Designing a nanobody against a bacterial ubiquinone biosynthesis O-methyltransferase

Target O-methyltransferase: MVIHTHPEHKNQSKKGKTVEKTTTIDPEEIIHFAKDSKKWWDEDGPFKPLHRLNPVRMDYIEQQIASHYDVDFDKLNILDIGCGGGLVSESLAQMGMQVTGIDADANAIEVANAHAKTSELDISYICGDAQDLDKQYDVVVALEIIEHVRNVEEFIEVCINRLKPNGLLIMSTLNRTPKSFALGIVAAEHILRWVPRGTHTWSKFVKPSEIARHARKHNLTPYDVTGLIFNPLKNAFHLSETDLDVNYLISLRGAR

Starting nanobody: EVQLVESGGGLVQPGGSLTLSCAASGFTVGDYRMAWYRQAPGKKRELVAAINISGFIMYMDSVKGRFTISRDNAKNSVYLQMNSLRAEDTAVYYCARIYFTPGEKNSWGQGTLVTVSS

The predicted pose of the binder on its target:
């Protein structure tokens, strides 16, 4: 399914709410991503900051999955929501998991399919909205996406509905703090090359407590929050159990 | 030039032990996810063990408790200690540097044969 540009997708839906036709992503955000999608895999392009943080967040994700499941990864089905050009999906496939990537941006999915073929990775890519899927997964990852959705609680419900019983949900996003205001705006401009419409702002950043509150309403148990910290002197990211001020990862366990 | 050179393979009886070595050059092993894979005739290459940048270690179920992966940053090398070997462990074993960074391919050694037979 491709994203629709019907009138209800206009600027009035830009506060991170889903377009009325069931997409969870603001259509203006998708148009911005589409302009840059051809450069997704360019290490020196607009997605360079994501490429730098990816090894660190994959280390976290692998640890969480291995701690949660006591089976070989090739027996696990994982859904990558907002997969973009496939960076995370390909990383997960290399861990041995059976990967499905979904994104509303048809251009991003085209890039993802082409790159996976070149990499000789077997990944199922879907252009569409995760709420339209019928299948449930052992793991759902939603990285750097929740700050782009129209409604955080509705998006969390979509993620929950894609989880098998005792499933694992892992999310990453920017925290809404004074420090992240200064750094998060720069990171968003470098990572996503968003065109300013006045709608993608610090107010769309999501606190860990906000995710936890919505998750508990839906019987999803948050059990870990870990910071992603950039050290500019070392030009490198690292994980922190204590510094959540800018970027963080959160892990949530589904009901049995 | 990135190179991975495996050694230590050979013929061993069931229940025996081998230590595989992977000498790396052109990069620092501590900066990457390093892994051992194996490929038996007619089968797909499969992950055996991995050690991540953080030092987190993962094994496939069939080798847990018998195999140990380790990394020696001073020697720029990765090892696989294989104990209690079984016939089904017979395969060509490959050392790999795994990228989660775009634009780079995974790097593979040429492999070392392990045969478990009486």
């Amino acid at each position: 399914m491709v994203i629709h540009t019907h009138p209800e997708h206009k600027n009035q839906s830009k506060k991170g709410k889903t377009v009325e036709k069931t997409t969870t992503i603001d259509p203006e955000e998708i148009i911005h991503f589409a302009k840059d999608s051809k450069k997704w895999w360019d290490e020196d392009g607009p997605f360079k900051p994501l490429h730098r943080l990816n090894p660190v967040r994959m280390d976290y994700i692998e640890q969480q999955i291995a701690s949660h499941y006591d089976v070989d990864f090739d027996k696990l089905n994982i859904l990558d929501i907002g997969c973009g050009g496939g960076l995370v999906s390909e990383s997960l496939a290399q861990m041995g998991m059976q990967v499905t990537g979904i994104d509303a941006d048809a251009n991003a999915i085209e890039v993802a399919n082409a790159h996976a073929k070149t990499s000789e990775l077997d990944i199922s890519y879907i252009c569409g909205d995760a709420q339209d899927l019928d299948k449930q997964y052992d793991v759902v990852v939603a990285l750097e996406i929740i700050e782009h959705v129209r409604n955080v609680e509705e998006f969390i419900e979509v993620c929950i509905n894609r989880l098998k019983p005792n499933g694992l949900l892992i999310m990453s996003t920017l925290n809404r703090t004074p420090k992240s205001f200064a750094l998060g705006i720069v990171a968003a401009e470098h990572i996503l090359r968003w065109v300013p419409r006045g709608t993608h702002t610090w107010s769309k950043f999501v606190k860990p407590s906000e995710i936890a509150r919505h998750a508990r309403k839906h019987n999803l148990t948050p059990y870990d929050v870990t910071g992603l910290i950039f050290n500019p002197l070392k030009n490198a990211f690292h994980l922190s159990e204590t510094d959540l001020d800018v970027n963080y990862l959160i892990s949530l366990r589904g009901a049995r | 030039e990135v190179q991975l050179v495996e050694s230590g393979g050979g013929l061993v009886q069931p229940g025996g032990s081998l230590t595989l070595s992977c000498a790396a050059s052109g990069f620092t092993v501590g900066d990457y996810r390093m892994a051992w894979y194996r490929q038996a005739p007619g089968k797909k290459r499969e992950l055996v063990a991995a050690i991540n940048i953080s030092g987190f270690i993962m094994y496939m179920d069939s080798v847990k408790g018998r195999f140990t992966i380790s990394r020696d940053n001073a020697k720029n090398s990765v090892y696989l200690q294989m104990n209690s070997l079984r016939a089904e462990d017979t395969a060509v074993y490959y050392c790999a540097r795994i990228y989660f960074t775009p634009g780079e391919k995974n790097s593979w050694g040429q492999g070392t044969l392990v045969t478990v037979s009486s």

The site is mostly helical. It includes an acidic stretch, target D59, E62, D70 and D72, and a largely nonpolar patch around target P55, M58 and M95. The starting binder faces the first with CDR1, CDR2 and nearby framework, and the second with CDR3. Numbering is sequential along each chain and follows no antibody scheme. All structures here, and all verdicts on whether binding rises, falls or holds, are computed rather than measured.

Step 1. Problem: Does P102G in CDR3 give the target a stronger partner than the starting design? Solution: Yes, a far stronger predicted partner. Proline rests against target W41, H51 and L87, whereas glycine makes little contact. Elsewhere, binder F100 gains a backbone hydrogen bond to target S91, binder T101 meets target L87, and binder K105 forms a salt bridge with target E43, though binder Y37 loses its bond to target Q94. A more flexible loop may let the neighbours settle. P102G is carried forward.

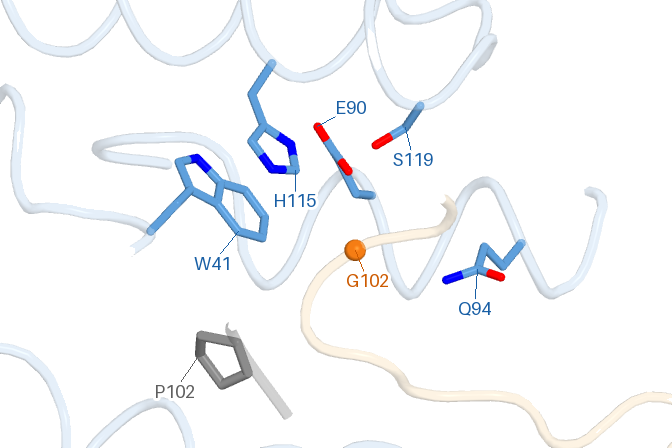
P102G, with the old binder laid onto the new pose, the old residue in gray, the new in orange, and target W41, E90, Q94, H115 and S119 in blue. Here and below, any dashes link polar atoms that lie close in one sampled model; a bond that most other predictions lack is treated as absent in the text.

Step 2. Problem: Is binding lower or higher after E104L in CDR3? Solution: Lower, by prediction. Glutamate hydrogen-bonds to target H115 and S119, while leucine only lies against target T118 and S119. These polar neighbours seem to prefer a hydrogen-bonding partner, and E104 stays.

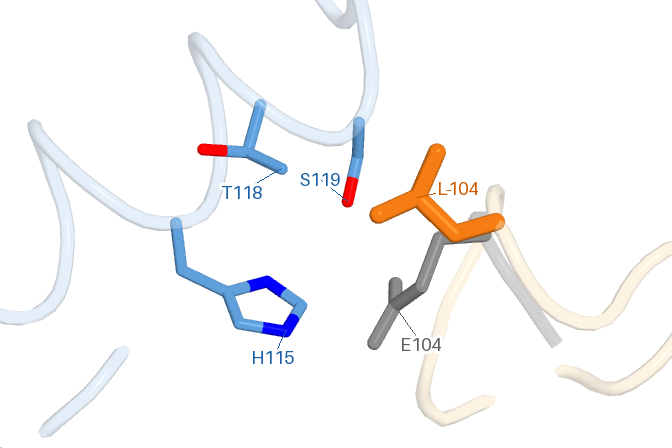
E104L beside target H115, T118 and S119.

Step 3. Problem: Would S54N in CDR2 count as an affinity-maturing change? Solution: No, it erodes predicted affinity. Serine bonds to target D59 through both backbone and side chain, and also to target Q63. Asparagine hardly reaches D59, and losing hold of that acid probably explains the decline. S54 stays.

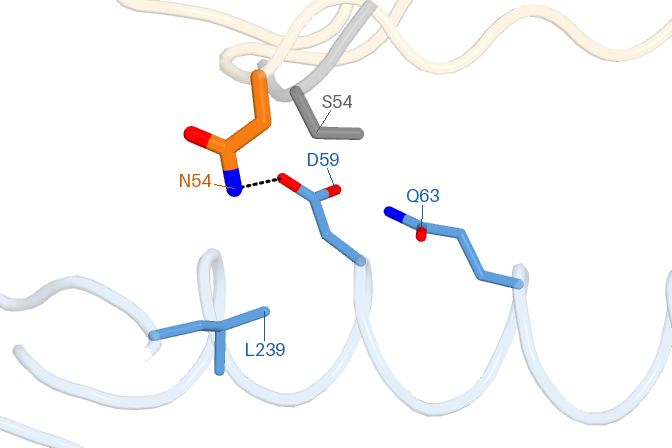
S54N with target D59, Q63 and L239.

Step 4. Problem: N52R/F100Y, in CDR2 and CDR3: good idea or bad idea for binding? Solution: Bad idea; predicted binding drops sharply. In the running best, binder N52 touches target D59 and hydrogen-bonds to E62, while binder F100 nestles against target M58, S91 and M95. The variant cannot be placed reliably, and this step cannot divide the blame. Neither change is kept.

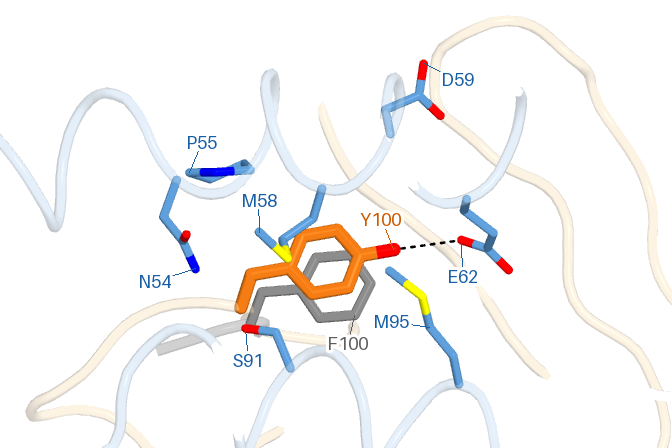
F100Y among target N54, P55, M58, S91 and M95.

Step 5. Problem: After K105Y in CDR3, does the binder attach better than before? Solution: No, it is predicted to attach far less well. Lysine forms a salt bridge with target E43, which a neutral tyrosine cannot do. That loss may contribute, but the variant has no dependable model to confirm it. K105 stays.

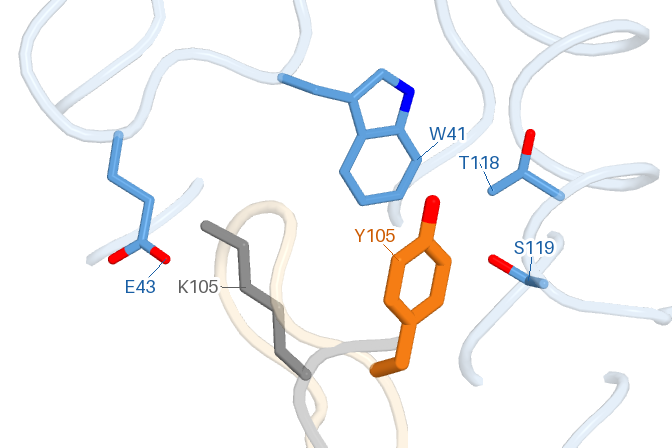
K105Y near target W41, E43, T118 and S119.

Step 6. Problem: Does F56H in CDR2 give the target a stronger partner than the running best? Solution: No, a far weaker one is predicted. Phenylalanine lies along target E62, Q63 and A66; with histidine, the binder's position becomes uncertain. The smaller, more polar ring may cover this helix face poorly. F56 stays.

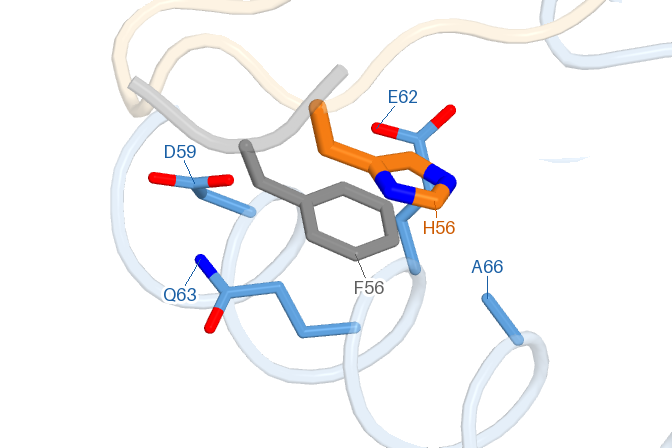
F56H with target D59, E62, Q63 and A66.

Step 7. Problem: Is binding lower or higher after Y99N/F100N in CDR3? Solution: Far lower, as computed. Binder Y99 touches and hydrogen-bonds to target E43, and binder F100 covers target M58, S91 and M95. With two asparagines, no convincing complex emerges. Removing both rings plausibly costs too much packing, although neither change is isolated. Both are discarded.

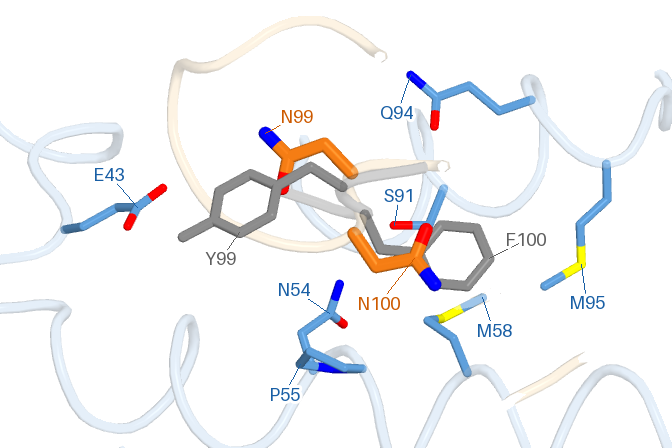
Y99N/F100N with target E43, M58, S91, Q94 and M95.

Step 8. Problem: Would F56Y in CDR2 be considered affinity-maturing? Solution: No, modelled affinity falls. Tyrosine keeps phenylalanine's contacts with target Q63 and A66 but gives up the one with E62. The added hydroxyl may shift the ring, so that even this close relative fits less well. The running best keeps F56.

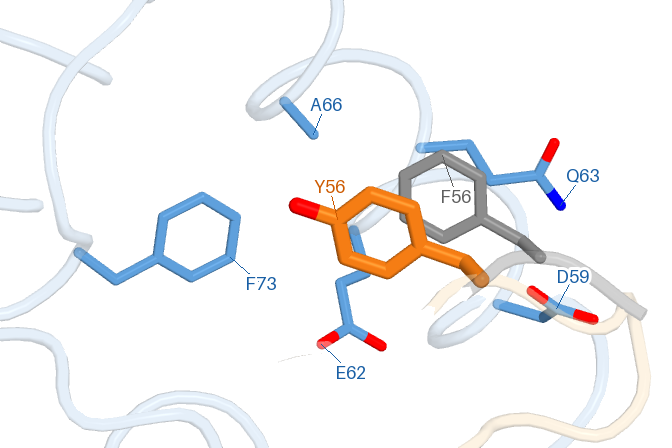
F56Y beside target E62, Q63, A66 and F73.

Step 9. Problem: Is M58R in the binder's CDR2 a good or a bad idea for binding? Solution: A good idea; predicted affinity rises. Arginine preserves methionine's packing against target E62 and F73, and adds a salt bridge to E62 and a hydrogen bond to the backbone of target M95. Its long stem and charged tip appear to suit a spot that is both greasy and acidic. M58R joins P102G in the running best.

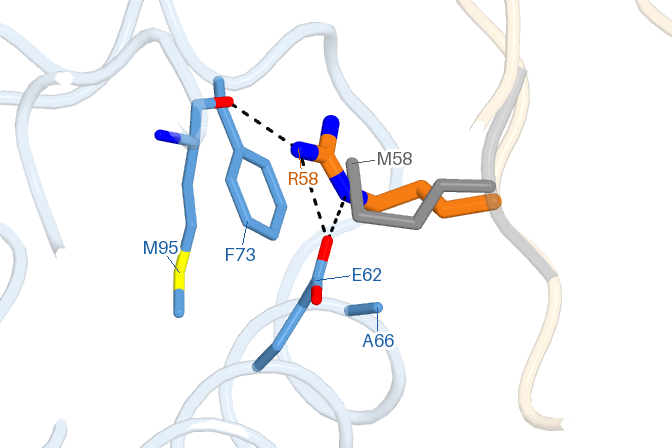
Binder M58R with target E62, A66, F73 and M95.

Step 10. Problem: Does the binder attach better after R58Y? Solution: No, it is expected to attach less well. Tyrosine touches target F73 and bonds to its backbone, but lacks arginine's links to target E62 and M95. Since methionine also reaches E62, contact with that residue looks useful, especially with a positive charge. R58 stays.

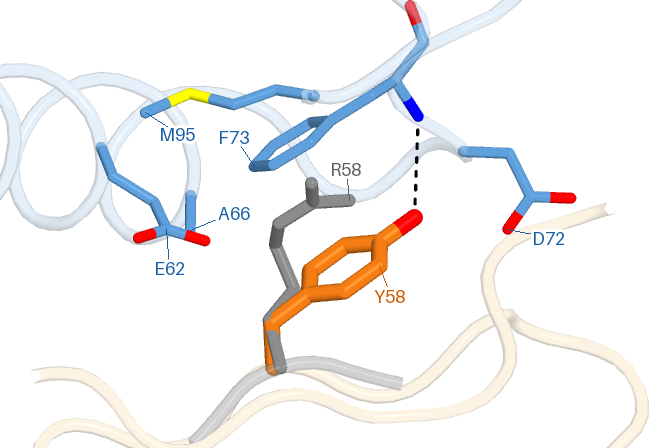
R58Y near target E62, D72, F73 and M95.

Step 11. Problem: Does N52K/F56H in CDR2 make a stronger partner than the running best? Solution: No, a far weaker one in the prediction. Binder N52 hydrogen-bonds to target D59 and E62, and binder F56 covers target E62, Q63 and A66; the variant's contacts cannot be trusted. F56H alone does badly in step 6, so lysine's share is unknown. Both changes are dropped.

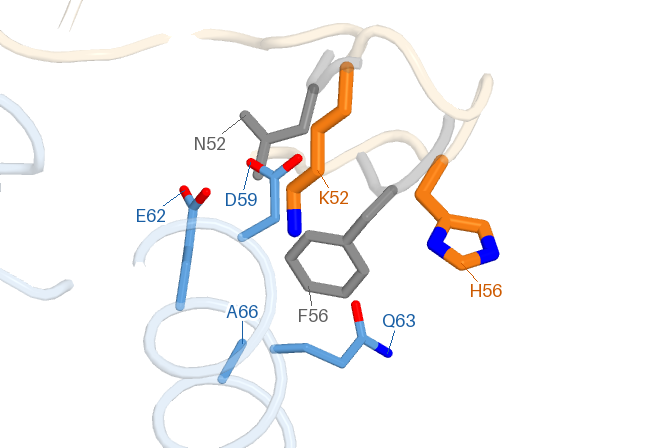
N52K/F56H facing target D59, E62, Q63 and A66.

Step 12. Problem: Does F56T leave binding lower or higher? Solution: Predicted binding is far lower. Threonine touches and hydrogen-bonds to target Q63 but misses E62 and A66. Elsewhere, binder E104 gains a bond to target H115, and binder F100 loses its backbone bond to target N54. Together with histidine and tyrosine, this suggests that position 56 prefers a large, wholly nonpolar ring. F56 stays.

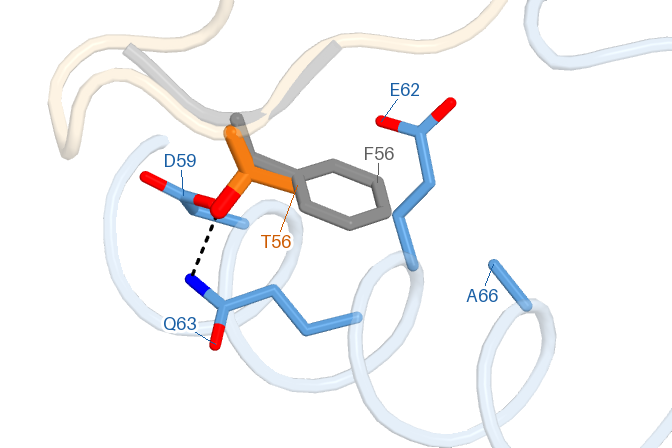
F56T alongside target D59, E62, Q63 and A66.

Step 13. Problem: Would N52R on its own mature affinity? Solution: No, it severely erodes computed affinity. Asparagine bonds to target D59 and E62, while arginine leaves the binder without a reliable placement. Although its charge complements these acids, it may be too long for the space. This change could account for step 4, leaving the effect of F100Y unresolved. N52 stays.

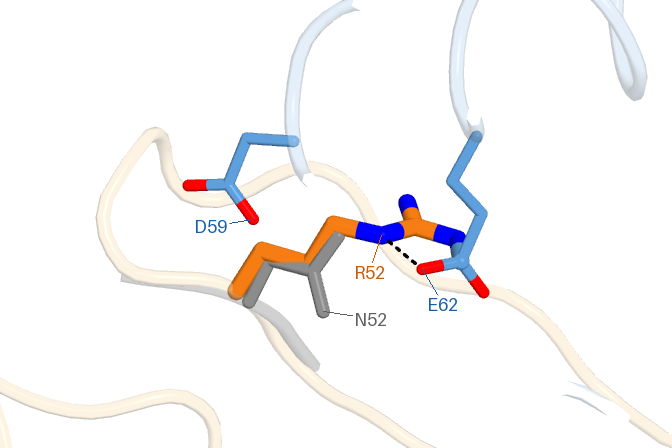
N52R with target D59 and E62.

Step 14. Problem: R33Y/Y99V, in CDR1 and CDR3: good idea or bad idea for binding? Solution: Good idea; modelled affinity rises. Binder Y33 replaces a salt bridge to target E62 with a hydrogen bond and packing. Binder Y99 by now only grazes target E43 and Q94, whereas V99 makes a backbone hydrogen bond to Q94. Binder I53 gains a backbone bond to target D59 and binder I98 meets target Q94, while binder S54 loses its bond to target Q63. The loops may sit more snugly, but neither change can be credited alone. Both are carried forward.

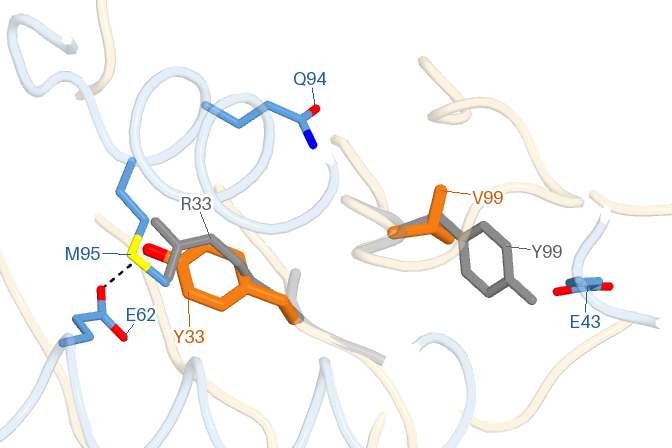
R33Y/Y99V with target E43, E62, Q94 and M95.

Step 15. Problem: After F100H in CDR3, does the binder attach better than before? Solution: No, it is modelled to attach less well. Histidine keeps contact with target N54, P55, M58 and S91 and adds a hydrogen bond to S91, but loses M95. Binder I98 and V99 also let go of target Q94, although binder I53 gains packing against target D59. The methionine-lined patch probably prefers a nonpolar ring. F100 stays.

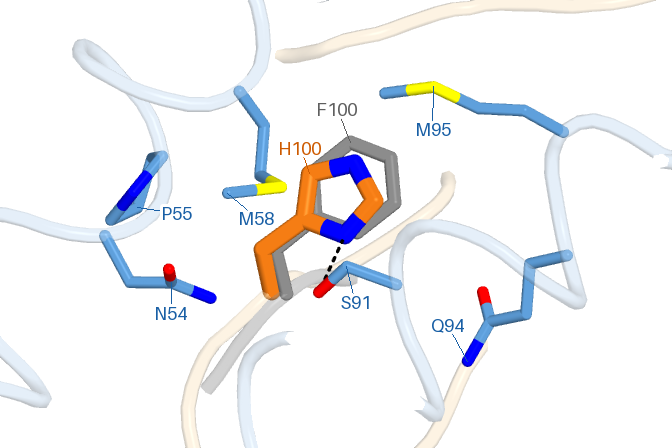
F100H among target N54, P55, M58, S91, Q94 and M95.

Step 16. Problem: Does S54M in CDR2 give the target a stronger partner than the running best? Solution: No, a roughly equivalent one is predicted. Methionine trades serine's side-chain bond to target D59 for packing against target D59 and L239, and binder G103 loses a backbone bond to target E43. Unlike asparagine in step 3, methionine preserves the backbone bond to D59, which may matter more than the hydroxyl does. The running best keeps S54.

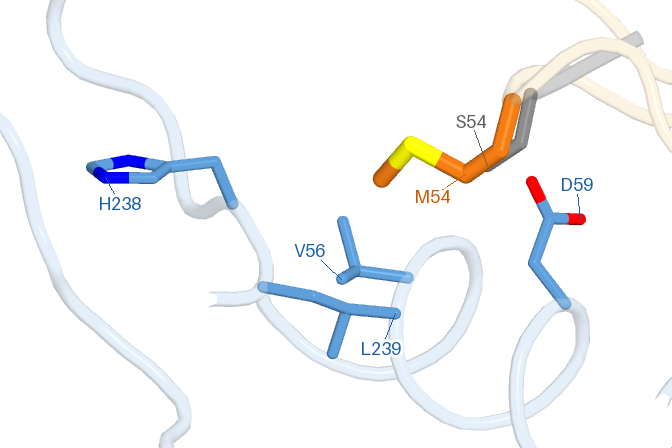
S54M near target V56, D59, H238 and L239.

The overall best design is R33Y/M58R/Y99V/P102G, predicted to bind far better than the start and modelled with a confident interface.

Final nanobody: EVQLVESGGGLVQPGGSLTLSCAASGFTVGDYYMAWYRQAPGKKRELVAAINISGFIRYMDSVKGRFTISRDNAKNSVYLQMNSLRAEDTAVYYCARIVFTGGEKNSWGQGTLVTVSS

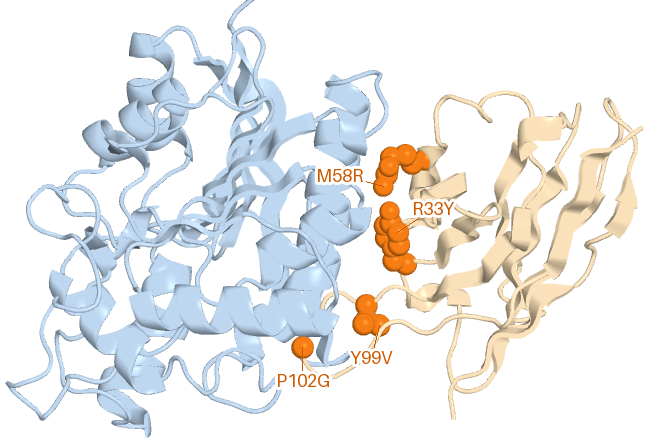
The whole final complex, with the target in pale blue, the binder in pale orange and the side chains that differ from the start as orange spheres.

Along the target's acidic helix, the predictions favor a compact hydrogen-bonding residue at binder 52, backbone bonds from binder 53 and 54 to target D59, and phenylalanine at binder 56. They favor arginine at binder 58, where it reaches target E62, F73 and M95. Binder Y33 and V99 are supported only as a pair.

In CDR3, they favor phenylalanine at 100 against the target's methionines, and flexible glycine over proline at 102. They also favor keeping the charged binder residues E104 and K105, although neither is a clear contact in the final model. The changes to avoid are smaller or more polar replacements for either phenylalanine, asparagine at 54, tyrosine at 58 and arginine at 52: this acidic surface appears to reward positive charge only where the side chain fits.